The starting design is a nanobody modelled against a secreted protein from Actinomycetes, with its framework and CDR2 set against a target loop and its CDR3 along the strand that follows.

Target sequence: MTVFAALGTAVASTAAPALADGDNSIKVTGVGPENVGVDYTCASNAGVVAIKALAGAPDADRPSASGAQSPVTCDGSPQSDVVVLTGAKLAKGQQVQVRVALVTGDDTVVSGYANVYTLG

Starting binder: QVQLVESGGALVQPGGSLRLSCAASGRTDGIVSVRWYRQAPGKEREWVAYISFRDGTILYEDSVKGRFTISRDDARNTVYLQMNSLKPEDTAVYYCAAKKLLLNKMYDYWGQGTQVTVSS

In silico complex, binder last:
């Protein structure tokens, strides 16, 4: 399983580890043709300003779709959000690797998550 | 266009109990989670409890674990916060907030708050 290099530190697998930093975490809760649902938590002092997402074929060197969601709510509480993807639409039945990350203003990844999905 | 109304706030003695209600009305389809927050005089608003409508996940801020319980009544479009073993430190205005997914965007809706006072 090839992991996209643009967003996270996760290495290729069918189940990828989440990158968490204390009170900061993110995971994918759903994948649609043009969007990714996430649950996240971030501390007010983590400097997180956005959620970024990449999607593409699991063995591809580069993503086929990407997006960012801002602003985010970082108050320590559990949050949900949607990242809209731009690029190639993901098709029903397609297997796709999705990477999401909580990022700072200079694109430093505070927490990341990656996994492989088959669109329903 | 979701309206949230909190109720149940009161003056109670330390060690007492209260149940807060957060009644939702209007276009409530698409609500994905509800949070309780509180704000004491001169302090920042802080998260207290969370319930996911998608998978039933329930989470609490550490200072209220074991004393507070969040629950949901789908038939009444109401979320409750049962508060037991109340302490003077729990004195605050309590707010509920709903997060709603609509057209690939997440929207937050807030109630007006209900006052809880714990005083010996």
């Amino acid at each position: 399983m090839t992991v996209f290099a643009a967003l996270g530190t996760a290495v290729a697998s069918t189940a990828a580890p989440a990158l968490a930093d204390g009170d900061n975490s993110i995971k994918v809760t759903g994948v649609g043709p043009e969007n990714v649902g996430v649950d996240y938590t971030c501390a007010s002092n983590a400097g997180v300003v956005a959620i970024k997402a990449l999607a593409g074929a699991p063995d591809a060197d580069r993503p086929s779709a990407s997006g960012a969601q801002s602003p985010v709510t970082c108050d320590g509480s559990p949050q949900s959000d949607v990242v809209v993807l731009t690029g190639a639409k993901l098709a029903k039945g397609q297997q796709v690797q999705v990477r999401v990350a909580l990022v700072t203003g200079d694109d430093t990844v505070v927490s990341g998550y990656a996994n492989v999905y088959t669109l329903g | 266009q979701v309206q949230l109304v909190e109720s149940g706030g009161a003056l109670v003695q330390p060690g007492g109990s209260l149940r807060l209600s957060c009644a939702a009305s209007g276009r409530t389809d698409g609500i994905v989670s509800v949070r309780w927050y509180r704000q004491a005089p001169g302090k920042e608003r802080e998260w207290v409890a969370y319930i996911s409508f998608r998978d039933g996940t329930i989470l609490y801020e550490d200072s209220v674990k074991g004393r507070f319980t969040i629950s949901r009544d789908d038939a009444r479009n109401t979320v409750y916060l049962q508060m037991n073993s109340l302490k003077p430190e729990d004195t605050a205005v309590y707010y509920c907030a709903a997060k709603k997914l609509l057209l690939n965007k997440m929207y937050d809706y807030w109630g007006q708050g209900t006052q809880v006072t714990v005083s010996s």

All structures here are predictions, and each outcome comes from scoring a predicted interface, with nothing measured. Residues are numbered sequentially along each chain rather than by an antibody scheme.

Binder framework residue Y37 hydrogen-bonds to target D75 and S77, while binder W47, Y50 and L59 gather around target P78. From CDR1, R35 leans on target Q79. In CDR3, K99 and N104 hydrogen-bond to target Q79 and N35 respectively, L101 rests on target V82, and M106 covers target S80 and D81.

The first round tries N104H in CDR3, which scores far below the starting design. Asparagine hydrogen-bonds to target N35 and lies against target V84, whereas the histidine variant cannot be placed reliably. Histidine can also form hydrogen bonds, but its larger ring may put the polar atoms out of position. The starting design remains the incumbent, the best so far and the base for the next replacement.

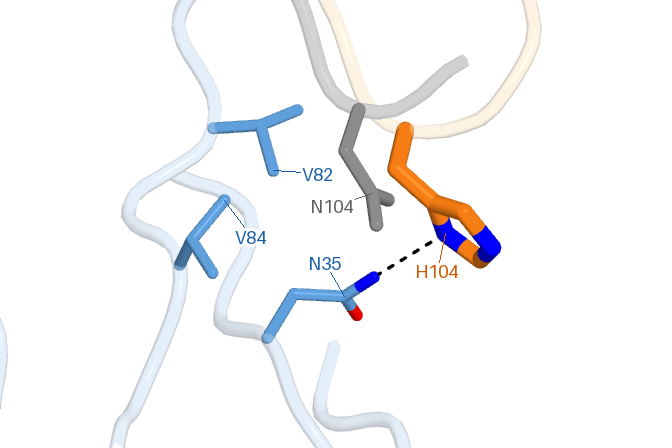
N104H is shown with target N35, V82 and V84, with the old side chain gray, the new one orange and target residues blue. Only one of the repeated predictions is pictured each time, with dashes for its possible hydrogen bonds; only those that persist from model to model count as bonds in the text.

Round two makes R54Q in CDR2, and it underperforms badly in silico. The arginine only grazes target T29 in this model, yet glutamine leaves the binding arrangement uncertain. So light a contact does not explain the drop, though the lost positive charge may matter. R54 stays.

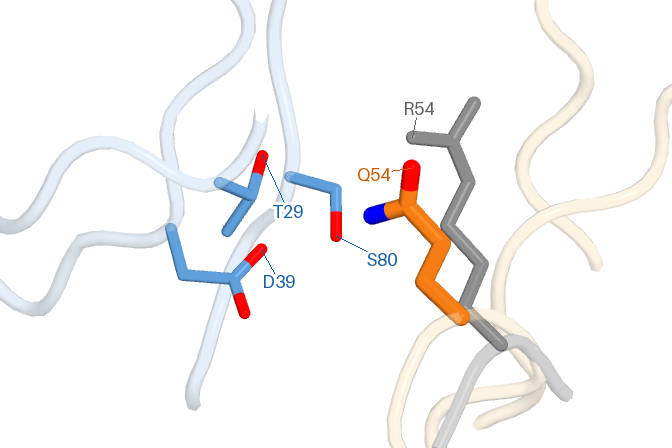
R54Q is shown with target T29, D39 and S80.

In round three, the CDR2 replacement L59V comes out ahead in the prediction. Valine rests against target P78 as leucine did, and binder W47 gains a contact with target G76. The shorter side chain may let the target loop settle closer to the framework while preserving a nonpolar partner for the proline. The L59V design becomes the incumbent.

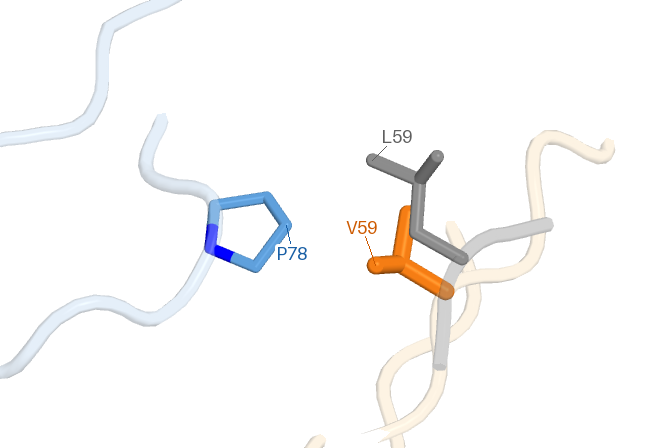
L59V is shown beside target P78.

Round four tests Y50R, also in CDR2, and the result is far inferior by the score. Tyrosine lies against target P78, a common pairing because an aromatic face complements the proline ring. Arginine yields no dependable model of the complex, perhaps because a flexible, charged chain is a poor substitute for that face. Y50 is retained.

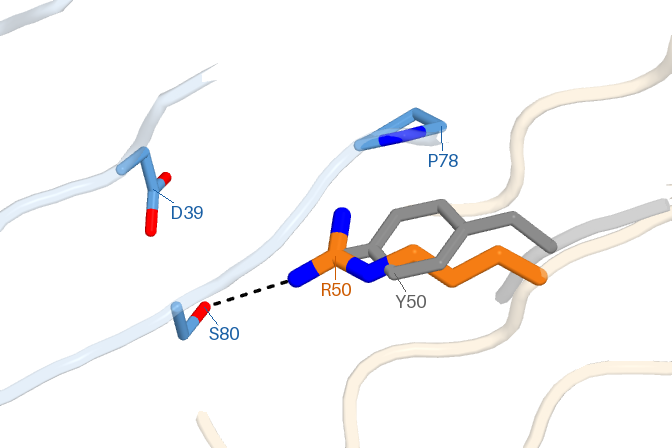
Y50R is shown with target D39, P78 and S80.

M106T, the CDR3 replacement in round five, scores below the incumbent. Methionine spans target S80 and D81, but threonine reaches only D81. Binder N104 also loses a contact that it makes with target V82 in the incumbent. The short, branched side chain probably covers too little of the strand, and methionine is kept.

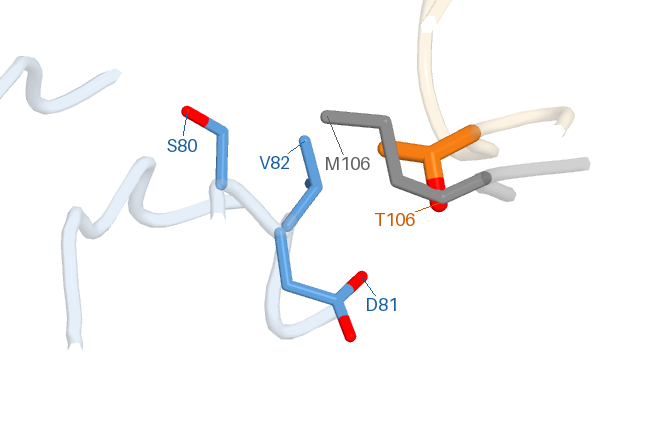
M106T is shown along target S80, D81 and V82.

Round six introduces N104M, which falls far behind in the prediction. The incumbent's asparagine sits against target V82 and V84 while bonding to target N35; with methionine, the binder's placement is unresolved. Methionine could suit the valines, but it lacks the amide, which suggests that the polar link matters here.

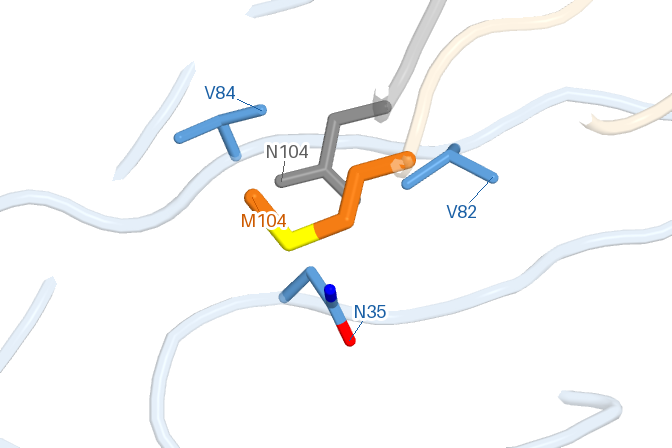
N104M is shown with target N35, V82 and V84.

With M106F in round seven, the design underperforms the incumbent by a wide margin in silico. The fit of methionine over target S80 and D81 gives way to a model too uncertain to interpret. A rigid ring may be unable to follow the strand as a flexible chain does. Taken with threonine, this hints that the position needs both reach and pliability.

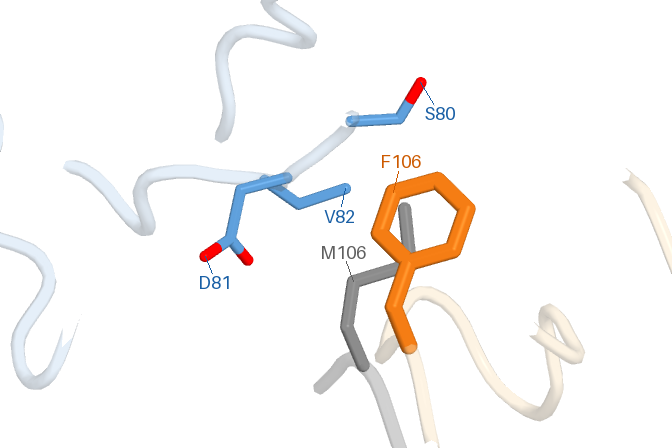
M106F is shown along target S80, D81 and V82.

Round eight brings N104L, and it scores far below the incumbent. Leucine is close to asparagine in size and shape but cannot make its side-chain hydrogen bonds, and no trustworthy arrangement emerges. This strengthens the inference that nonpolar contact with target V82 and V84 is insufficient without the bond to target N35. N104 remains.

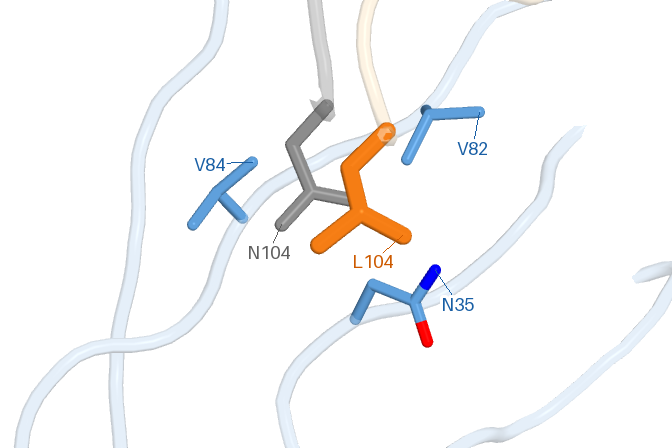
N104L is shown near target N35, V82 and V84.

R54N, in round nine, is greatly inferior by the score. In the incumbent, which carries V59, binder R54 forms a salt bridge with target D39 and a hydrogen bond to target S80. Asparagine is shorter and neutral, and its variant finds no clear seat on the target. Neither it nor glutamine can pair charges with an aspartate, a plausible reason for both losses.

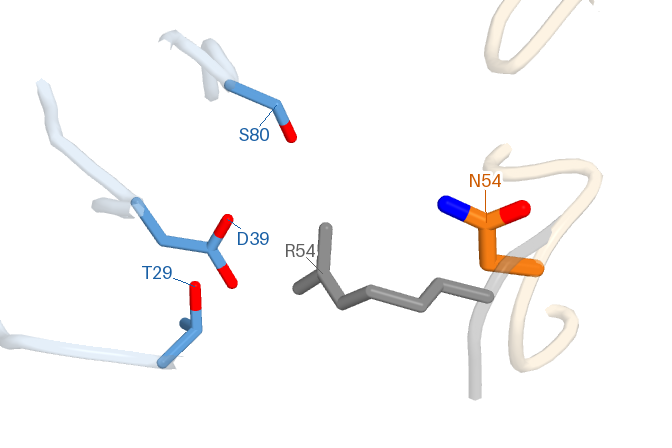
R54N is shown with target T29, D39 and S80.

Round ten makes R35A in CDR1, which comes out behind in the prediction. In the incumbent this arginine just brushes target S77, P78 and Q79, and alanine has no lasting contact at all. Elsewhere, binder R54 gains contact with target T29 and binder K99 with target S80, but binder Y37 loses its hydrogen bond to target D75 and binder N104 its contact with target V82. R35 may therefore help position other interface residues, and it stays.

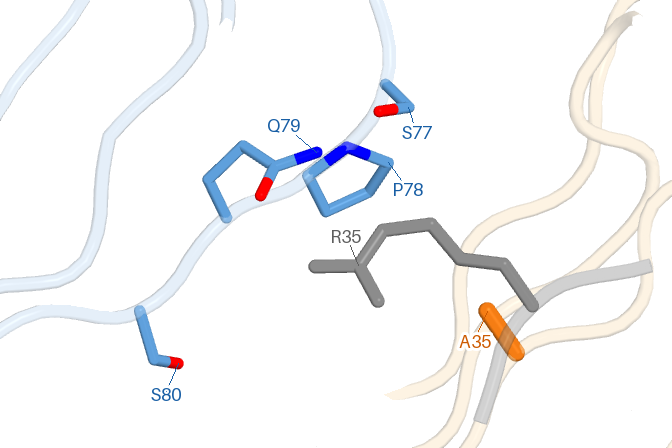
R35A is shown with target S77, P78, Q79 and S80.

In round eleven, V59Y scores far below the incumbent. Valine fits against target P78, while the tyrosine variant cannot be positioned with any assurance. Since valine also outperforms leucine, the likely reading is that space beside the proline is limited and a large ring crowds it. V59 is kept.

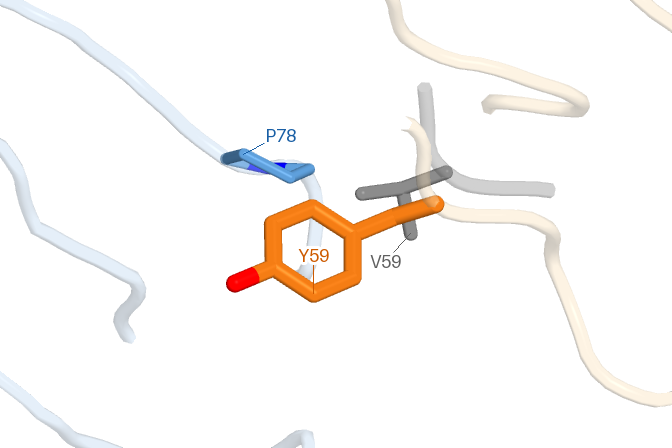
V59Y is shown beside target P78.

Round twelve tries Y50L, which underperforms severely in silico. With tyrosine gone from its place against target P78, the predicted complex becomes unreliable. Leucine is nonpolar, so hydrophobic character alone appears inadequate; the flat ring, or possibly its hydroxyl, may be needed.

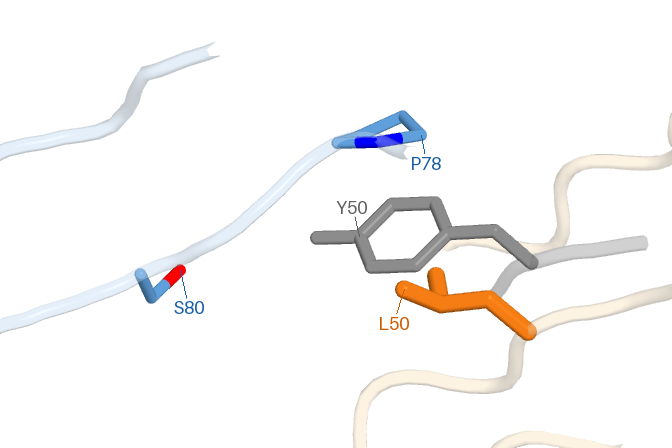
Y50L is shown with target P78 and S80.

The CDR3 replacement L101Y, in round thirteen, outperforms the incumbent in silico. Tyrosine keeps leucine's contact with target V82. Meanwhile binder R54 comes to rest on target T29, and binder N104 gives up its contact with V82. The broader ring may cover this valine more effectively, although the contacts alone do not settle the cause. The new incumbent carries both L59V and L101Y.

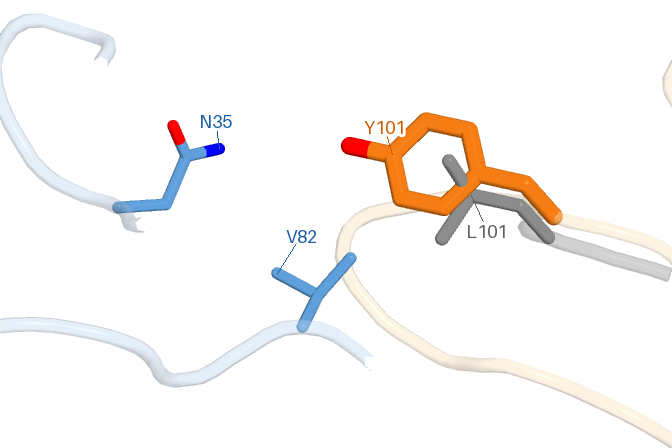
L101Y is shown with target N35 and V82.

Round fourteen tests Y50E, and the design comes out far behind in the prediction. Glutamate removes the aromatic partner of target P78, and the variant has no convincing placement. A carboxylate is costly to shield from water, which may add to the penalty of losing the ring.

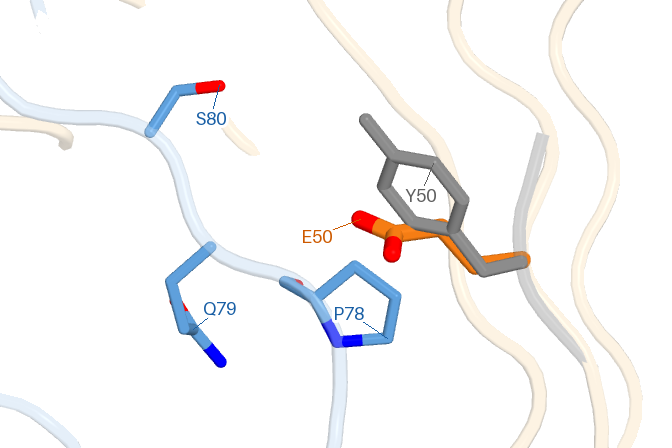
Y50E, with the variant laid onto the earlier design's pose, is shown with target P78, Q79 and S80.

In round fifteen, L102E in CDR3 scores about level with the incumbent. Neither leucine nor glutamate touches the target consistently, which probably explains why so large a chemical change makes so little difference. The replacement is not carried forward.

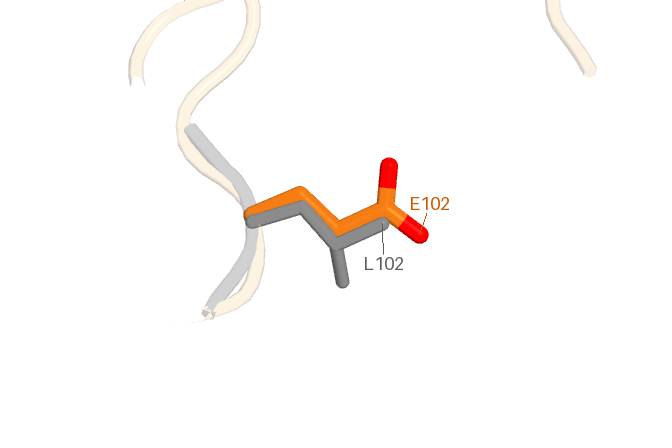
L102E is shown with no target residue near enough to draw.

Round sixteen makes Y50D, which is far inferior by the score. Tyrosine's contact with target P78 again gives way to an ill-defined complex. Aspartate is short and charged, but because positive, negative and aliphatic replacements all fare poorly here, loss of the tyrosine ring is the simplest shared explanation.

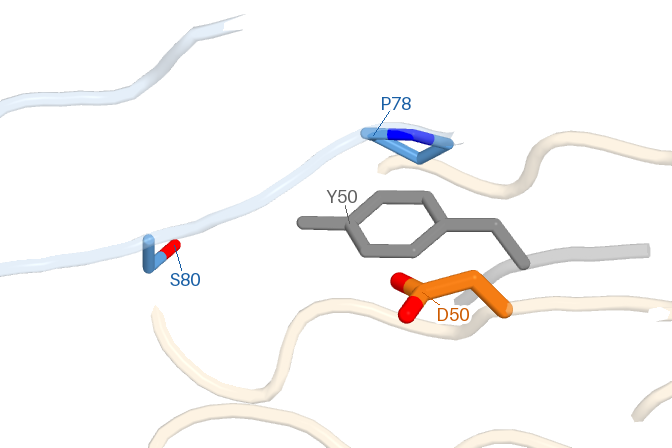
Y50D is shown with target P78 and S80.

The best design overall is the incumbent from round thirteen, carrying L59V and L101Y. It scores far above the starting design, and its interface is predicted with moderate confidence.

Final binder: QVQLVESGGALVQPGGSLRLSCAASGRTDGIVSVRWYRQAPGKEREWVAYISFRDGTIVYEDSVKGRFTISRDDARNTVYLQMNSLKPEDTAVYYCAAKKYLLNKMYDYWGQGTQVTVSS

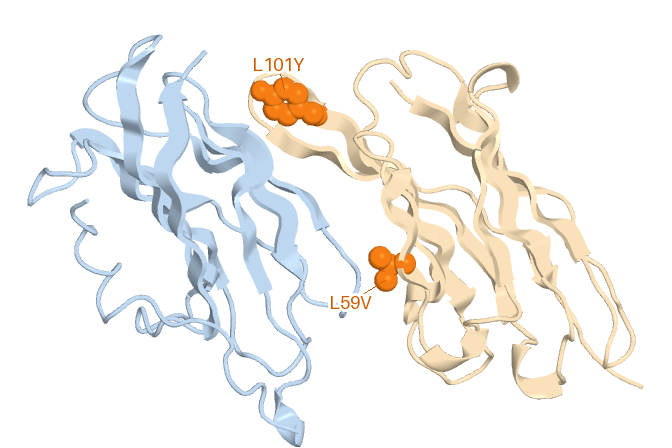
The whole final complex is shown with the target pale blue, the binder pale orange and the side chains changed by L59V and L101Y as orange spheres.

Against this target, the predictions favor a binder that surrounds target P78 with aromatic W47 and Y50 and a compact nonpolar residue at 59, where valine is the best of those tried. Along the adjoining strand, they favor tyrosine at binder position 101 against target V82, and a long, flexible methionine at 106 over target S80 and D81. Polar contacts frame this patch: the small amide of binder N104 bonds to target N35, and the long, positive R54 pairs with target D39. Binder Y37 and K99 supply further hydrogen bonds, though, like W47, they go untested by replacement. Binder R35 seems worth keeping despite its light contact, while position 102 tolerates glutamate without benefit.

The changes to avoid, by these predictions, are charged or aliphatic residues at binder position 50, neutral amides at 54, a bulky ring at 59, larger or nonpolar substitutes at 104, a short branch or rigid ring at 106, and trimming R35 to alanine.